# A nanobody at a tryptophan-rich kinase surface

A tryptophan on one of the target's helices marks this site, with the nanobody's CDR3 loop lying against it. Nearby are two more tryptophans on strands, a polar loop and several basic side chains. The target is a Pseudomonadota protein from the family of adenylate kinase and related kinases.

Target sequence: MADQPPLPEAKKRRYLVVGTSGAGKSTFAQALAAKLGARYIELDAFYWGESWQAVPHSQFESAVREASHGPCWVADGNYSAVRELLWSRATDVIWLNYGRATVFSRVFWRTVSRGLLRTRLSHGNRESLRMAFLSRDSILLWAYTTFEKNRHKFSQLREDPHYAHLQWHEFRQPRQARAFLLAVDEQDR

Starting nanobody (VHH): QVQLVESGGALVQPGGSLRLSCAASGFTLSFSIVRWYRQAPGKEREWVAYINGDSGEISYEDSVKGRFTISRDDARNTVYLQMNSLKPEDTAVYYCAKNNVFDREDDNESWGQGTQVTVSS

This is the structural model for those sequences.
């Protein structure tokens, strides 16, 4: 048994940042990694090759295994293909569980901006208007179903005894996430 | 719920043509990235082609470029893969996969059950 206490706990934390797209996961994860001096692991960058191709599973798993070796890192995203590997090594989960209105407004604004640029290029084309309408319905259904799906998924994972070693930090409002980042600064002082 | 159903797989002779269909339900294609993959026996799945419903971008894996064409029909909510000049090495189960452009994690992917394409004399 070692005679000295282990290194400070802040230098031995491995964070998973999860939540719905549009919740600001990447911004939060990068800020947290910077404050900790930790490696930032962007899972999307390991999973997707050029031209939106998913890399072979063995390549993805190997990249994640290498990236998550260290004692301190922040991983952005949630991929079931590497969940066992990554979640077994993690210490904390930060769940950005913001309200439906926040997620919908971000997705809606992005979609409206893109739709405005595309829809008005062909004024005489009634099929373009139909496609814009169908796209709107798909966005609304996606926002509704994704909120419910992600809440259910992370609630189940939080209660899974296989991952009982994880400390969960659920933020229902963006100010709670900002407060967490401030507390990290105070601990490091 | 989102479903993808592939169809059109068959046994063909080398040099032949097939058109695969990927019929989507539950969502429209306009904000989807649809990809075709294939898996030969004993190998990992490999990417074949994709179409981005938002940007209209299309791309192909090098070995099928010039022979395969991906397209979509938004009215039928279906993506097609036209395969010409088929070779024995194109023999595989072909899968389509769909992500929403807003959420790219694998838990949010939708996959079809696959359709068998066999190219042999």
């Amino acid at each position: 048994m070692a005679d000295q206490p282990p290194l400070p706990e802040a230098k031995k934390r491995r964070y998973l940042v999860v939540g719905t797209s549009g919740a600001g996961k990447s911004t939060f994860a990068q800020a947290l990694a910077a404050k900790l001096g930790a490696r930032y692991i962007e899972l999307d960058a390991f999973y997707w090759g050029e031209s939106w191709q998913a890399v072979p599973h063995s390549q993805f798993e190997s990249a994640v295994r290498e990236a998550s070796h260290g004692p301190c890192w922040v991983a952005d995203g949630n991929y079931s293909a590497v969940r066992e590997l990554l979640w077994s090594r993690a210490t904390d989960v930060i769940w950005l569980n913001y309200g439906r209105a926040t997620v919908f407004s971000r997705v809606f604004w992005r979609t409206v901006s893109r739709g405005l640029l595309r829809t008005r290029l062909s004024h005489g084309n009634r099929e373009s208007l139909r496609m814009a309408f169908l796209s709107r319905d798909s966005i609304l259904l996606w926002a509704y179903t994704t909120f419910e799906k992600n809440r259910h998924k992370f609630s189940q994972l939080r209660e899974d005894p296989h991952y009982a070693h994880l400390q969960w930090h659920e933020f229902r409002q963006p100010r709670q996430a900002r407060a967490f980042l401030l507390a990290v600064d105070e601990q490091d002082r | 719920q989102v479903q993808l159903v592939e169809s059109g797989g068959a046994l063909v002779q080398p040099g032949g043509s097939l058109r695969l269909s990927c019929a989507a339900s539950g969502f429209t294609l306009s904000f989807s990235i649809v990809r075709w993959y294939r898996q030969a026996p004993g190998k990992e799945r490999e990417w074949v082609a994709y179409i981005n419903g938002d940007s209209g971008e299309i791309s192909y894996e090098d070995s099928v470029k010039g022979r395969f064409t991906i397209s979509r029909d938004d009215a039928r909510n279906t993506v097609y893969l036209q395969m010409n000049s088929l070779k024995p090495e194109d023999t595989a189960v072909y899968y389509c996969a769909k992500n929403n452009v807003f959420d790219r994690e694998d838990d949010n992917e939708s996959w079809g059950q696959g359709t068998q394409v066999t190219v042999s004399s």

All structures and effects on binding are computational predictions, not experimentally measured results. Residues are numbered sequentially along each chain, without an antibody numbering scheme. Each mutant is compared with the template, meaning the best design so far.

## The basic patch

D107Y, in the binder's CDR3, ranks worse than the starting design. The aspartate forms salt bridges with target R83 and K153 and hydrogen bonds to S80. The mutant cannot be placed reliably, but a bulky, neutral tyrosine probably suits this positively charged patch poorly.

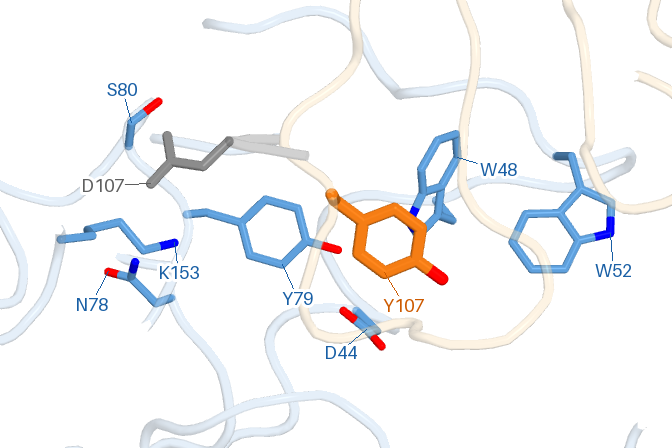
D107Y is laid onto the earlier pose, with the old side chain gray, the new one orange and target residues, including S80 and K153, blue. These views use one predicted model apiece and draw its polar contacts as dashes; the text follows the consensus of the predictions, so the two can differ.

## CDR3 among the tryptophans

N100F is predicted to boost binding greatly, and this mutant becomes the template. Asparagine touches target W142, whereas phenylalanine reaches both W142 and L141, plausibly covering more of the helix's nonpolar surface. Binder D103 also gains a hydrogen bond to W142, although binder D54 loses its salt bridge to target R114.

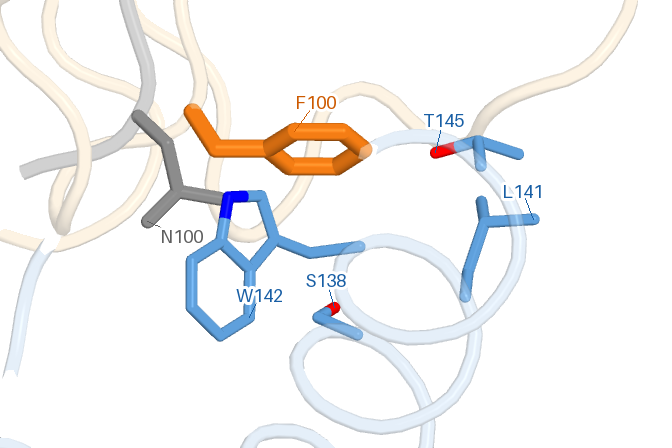
N100F is shown with target S138, L141, W142 and T145.

With R104V, predicted binding is reduced. The arginine lies against target D44, W48 and W52 and hydrogen bonds to the backbone of S51. Valine keeps the tryptophan contacts and the backbone hydrogen bonds to target W48 and Y79, but misses D44 and S51, so its shorter reach may be the cost.

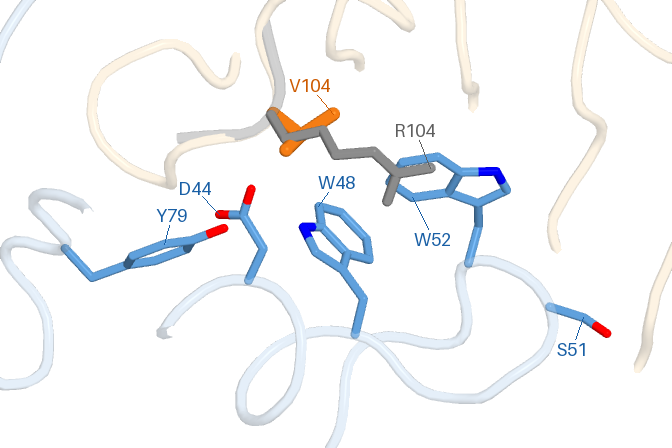
R104V appears among target D44, W48, S51, W52 and Y79.

F100Y/D103G/E109D ranks far worse and yields no dependable model of the complex. It adds a hydroxyl to the ring beside target L141, removes a side chain bonded to W142 and shortens the one bonded to Y47. Any of these substitutions could be responsible.

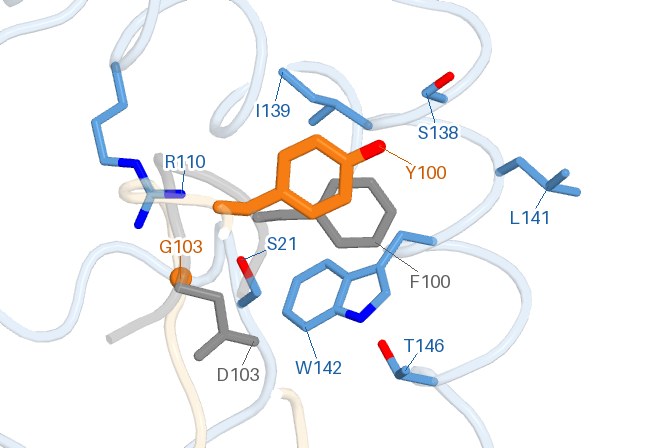
F100Y and D103G are shown near target S21, L141 and W142.

F102L is predicted to diminish binding sharply. Phenylalanine fits against target V107, S138, I139 and W142. Leucine preserves the backbone hydrogen bond to target S21 but exchanges that packing for a contact with R110, and binder F100 loses touch with target L141. The smaller side chain seems to fill this space poorly in the current template.

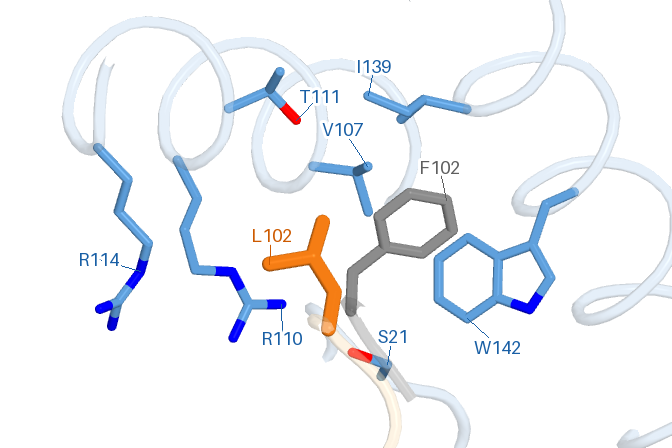
F102L is drawn with target S21, V107, R110, I139 and W142.

N99H ranks far worse. The asparagine rests against target W52, and the histidine mutant has no reliable placement. There may be too little room for a ring, although the contacts do not settle the cause.

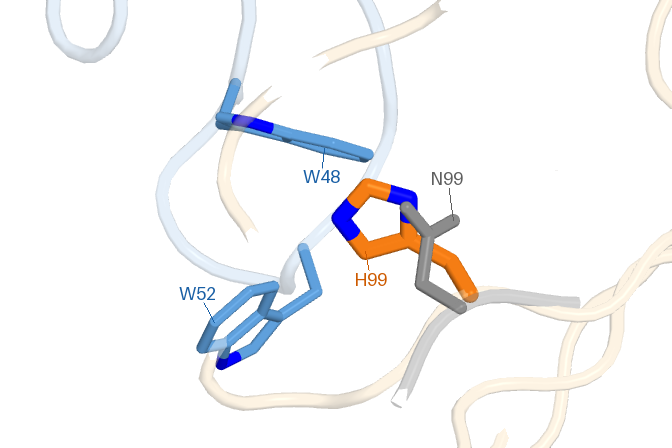
N99H appears beside target W48 and W52.

Predicted binding is greatly reduced by R104F. The ring still touches target W48 and W52, but the D44 and S51 contacts disappear, along with the backbone hydrogen bonds to W48 and Y79. Valine retains those backbone bonds, which may explain its smaller penalty.

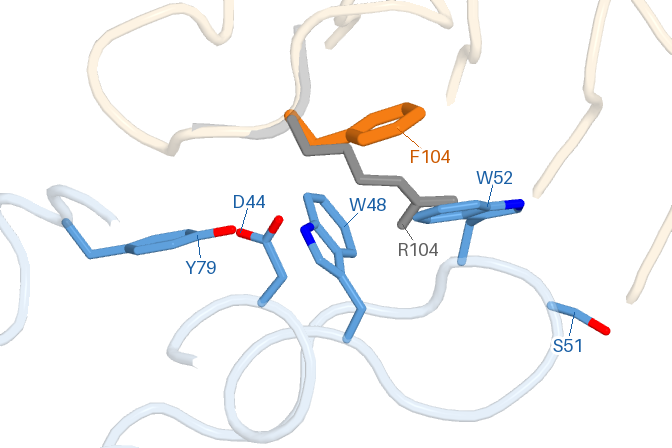
R104F is shown with target D44, W48, W52 and Y79.

The R104L mutant ranks worse. Like valine, leucine keeps the backbone bonds and tryptophan packing while giving up target D44 and S51. In this template, nonpolar contact apparently cannot replace the reach and polar tip of arginine.

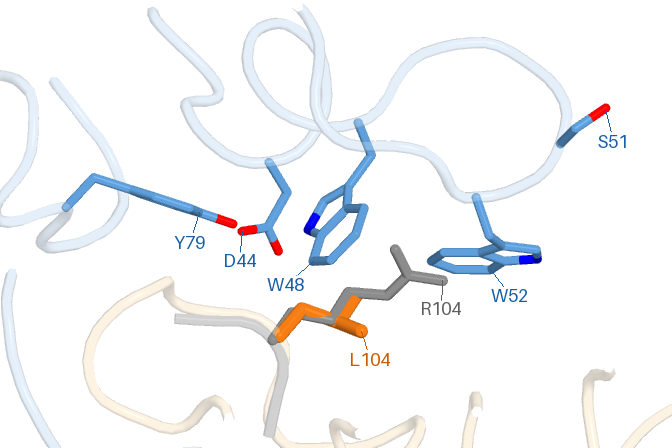
R104L is drawn among target D44, W48, S51 and W52.

F100L is predicted to diminish binding. Leucine touches target W142 but no longer reaches L141, and binder F31 loses its contacts with target L134 and S138. This suggests that the size and shape of the ring matter as well as its hydrophobicity.

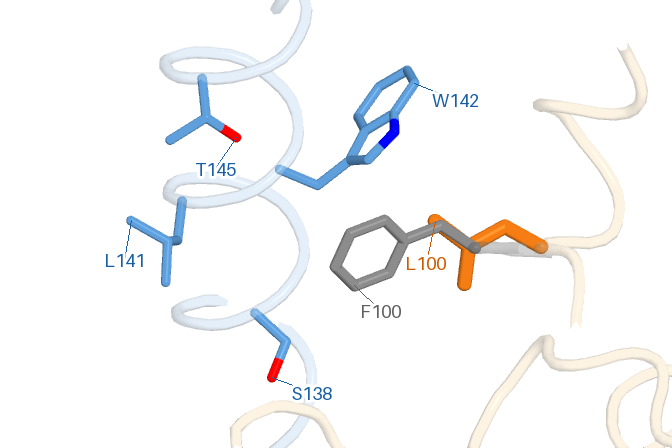
F100L appears near target S138, L141 and W142.

F100H/F102L/R104V ranks far worse. Binder H100 and L102 both touch target W142, but give up the phenylalanines' wider packing against V107, S138, I139 and L141. Binder V104 again misses target D44 and S51. The loop appears less well packed overall, though the effects cannot be separated.

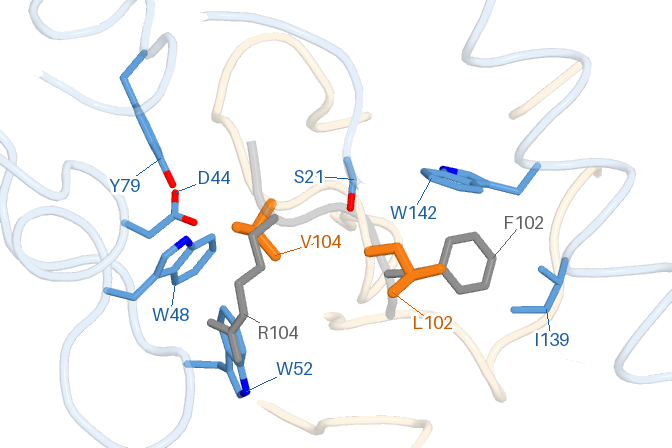
R104V and F102L are shown with target W48, W52, I139 and W142.

With F102N, predicted binding is strongly reduced. A small polar amide replaces the ring that lies among target V107, I139 and W142. The resulting pose is uncertain, but lost hydrophobic packing is a likely cause.

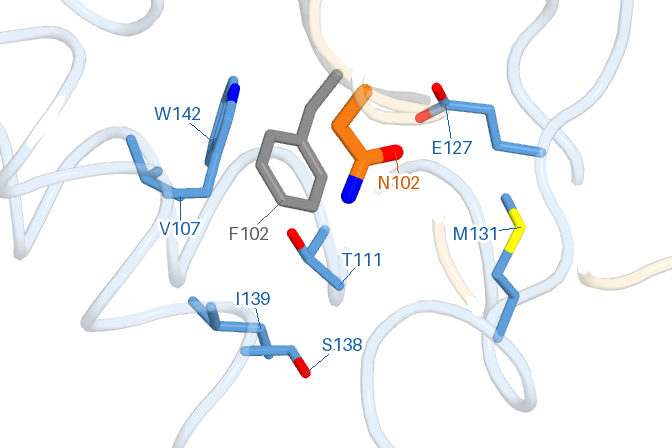
F102N is drawn with target V107, S138, I139 and W142.

## CDR2 and CDR3 around the target's strands

S59G/R104T/N108W ranks far worse, with no trustworthy binding geometry. In the template, binder S59 hydrogen bonds to target Q53, binder R104 reaches target D44 and S51, and binder N108 only grazes the surface around target K149. The mutant removes the serine's hydroxyl, shortens position 104 and adds bulk at 108, so no single cause stands out.

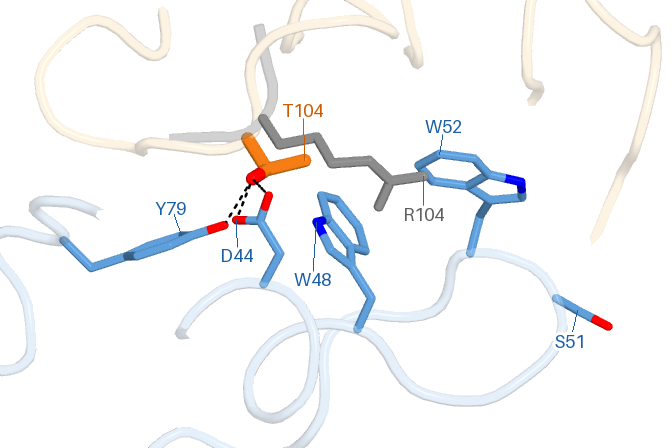
R104T appears among target D44, W48, S51 and W52.

Y50H, in CDR2, is predicted to diminish binding. Tyrosine hydrogen bonds to target S51 and lies along W52 and Q53. Histidine bonds to the S51 backbone and retains W52 but loses Q53, hinting that contact with this glutamine is useful.

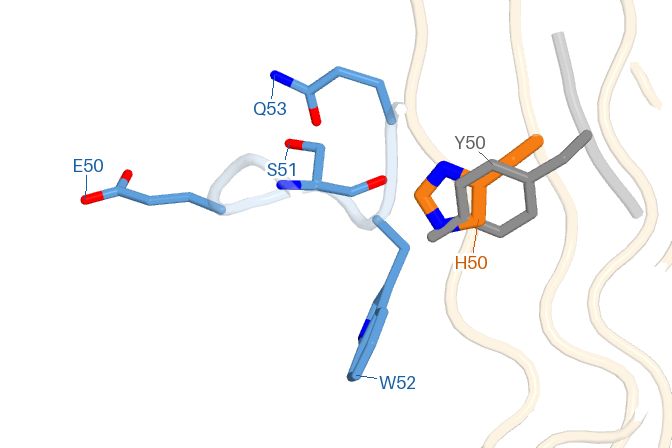
Y50H is shown beside target S51, W52 and Q53.

## From the helix across the whole site

D103S ranks far worse. The aspartate touches target S21 and W142 and hydrogen bonds to the tryptophan. Serine is shorter and uncharged, so it may fail to hold that arrangement, but its model is too uncertain to tell.

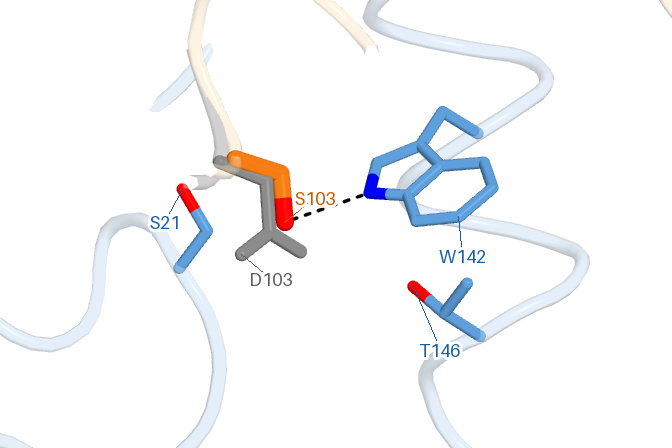
D103S is drawn with target S21, W142 and T146.

With Y50L/F102L/R104V, predicted binding is improved, and all three substitutions join N100F in the template. Binder L50 gives up target S51 and W52 but keeps Q53. Binder L102 packs only against target W142, and binder V104 against target W48 and W52, both keeping their backbone hydrogen bonds. New contacts form along the target's strand: binder R35 bonds to the backbone of target W52, binder W47 meets target A54, and binder S59 packs against target Q53.

F102L and R104V each rank worse alone, so the effects depend on context. A smaller residue at position 50 may let the nanobody settle differently against the strand, but without a Y50L single mutant the credit belongs to the combination.

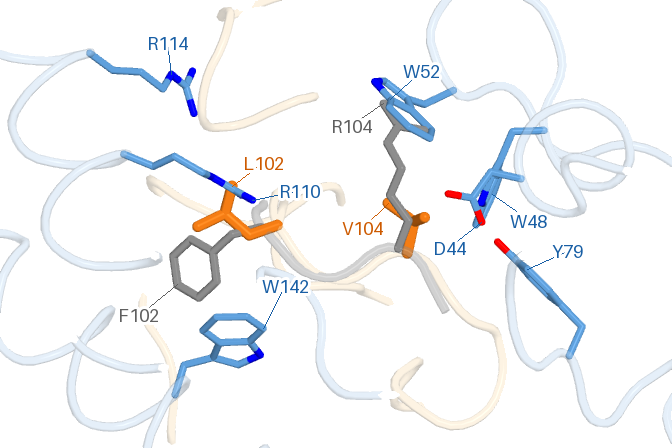
R104V and F102L appear with target W48, W52, Y79 and W142.

L50Q/N108K/E109A ranks far worse than this new template and cannot be positioned with confidence. Glutamine replaces the leucine against target Q53, lysine puts a positive charge where asparagine bonds to target K149, and alanine removes the group bonded to target Y47. Charge repulsion and lost hydrogen bonds are both plausible contributors.

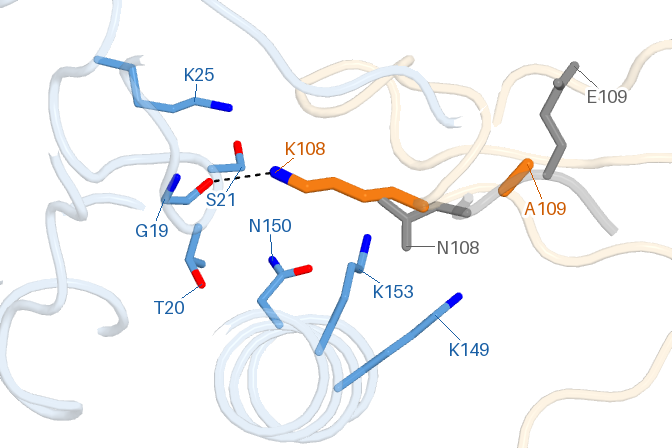
N108K and E109A are shown with target K25, K149, N150 and K153.

L50Y/L102Y/D106P is predicted to diminish binding severely, and its pose is unresolved. Larger rings replace the leucines against target Q53 and W142. Proline, which has neither a carboxylate nor a backbone NH, replaces an aspartate that hydrogen bonds to target S80 and A81. Disrupting that network could be costly, though the tyrosines may also contribute.

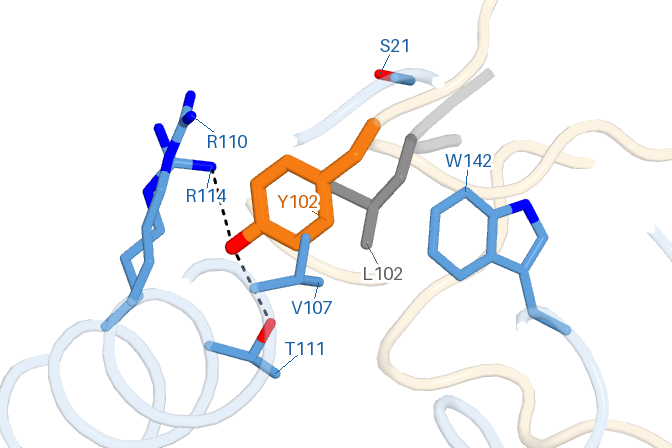
L102Y is drawn near target V107, R110, R114 and W142.

On this template, N99H again ranks far worse. The asparagine now only brushes target W48, yet histidine still leaves no credible pose. Direct contacts do not explain the penalty, which may instead concern the shape of the base of CDR3.

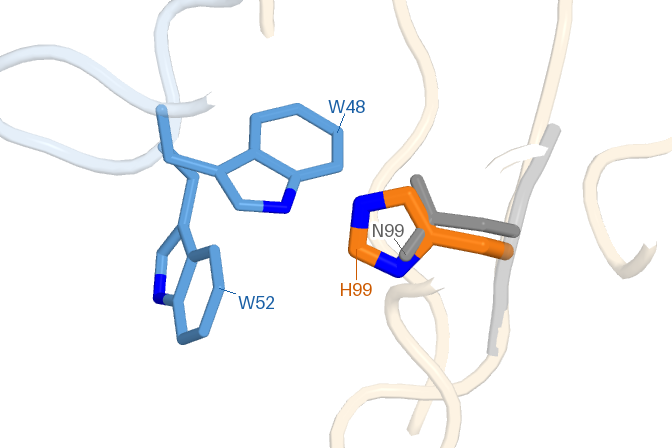
N99H is shown with target W48 and W52.

## The interface as a whole

The best design carries Y50L/N100F/F102L/R104V. It ranks far better than the starting nanobody, and its interface is predicted with moderate confidence.

Final nanobody: QVQLVESGGALVQPGGSLRLSCAASGFTLSFSIVRWYRQAPGKEREWVALINGDSGEISYEDSVKGRFTISRDDARNTVYLQMNSLKPEDTAVYYCAKNFVLDVEDDNESWGQGTQVTVSS

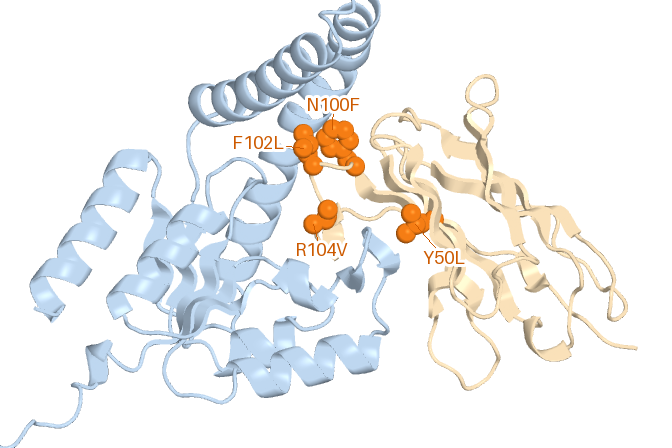
The final complex has the target in pale blue, the binder in pale orange and the side chains that differ from the start as orange spheres.

The predictions favor a CDR3 that combines nonpolar packing with polar anchors. At target W142, they favor phenylalanine at binder position 100 and aspartate at 103. They also favor keeping the acidic stretch, where binder E105, D106, D107 and E109 meet target K25, S80, R83 with K153, and Y47, respectively, although only D107 is tested alone.

Binder positions 50, 102 and 104 are best treated as a set. Leucine, leucine and valine rank best together, while with tyrosine at 50 the predictions prefer F102 and R104. Both arrangements keep backbone hydrogen bonds to target S21, W48 and Y79. The changes to avoid in the binder, according to these models, are histidine at 50 or 99, a small polar side chain at 102, phenylalanine at 104, and loss of the aspartate at 103 or 107.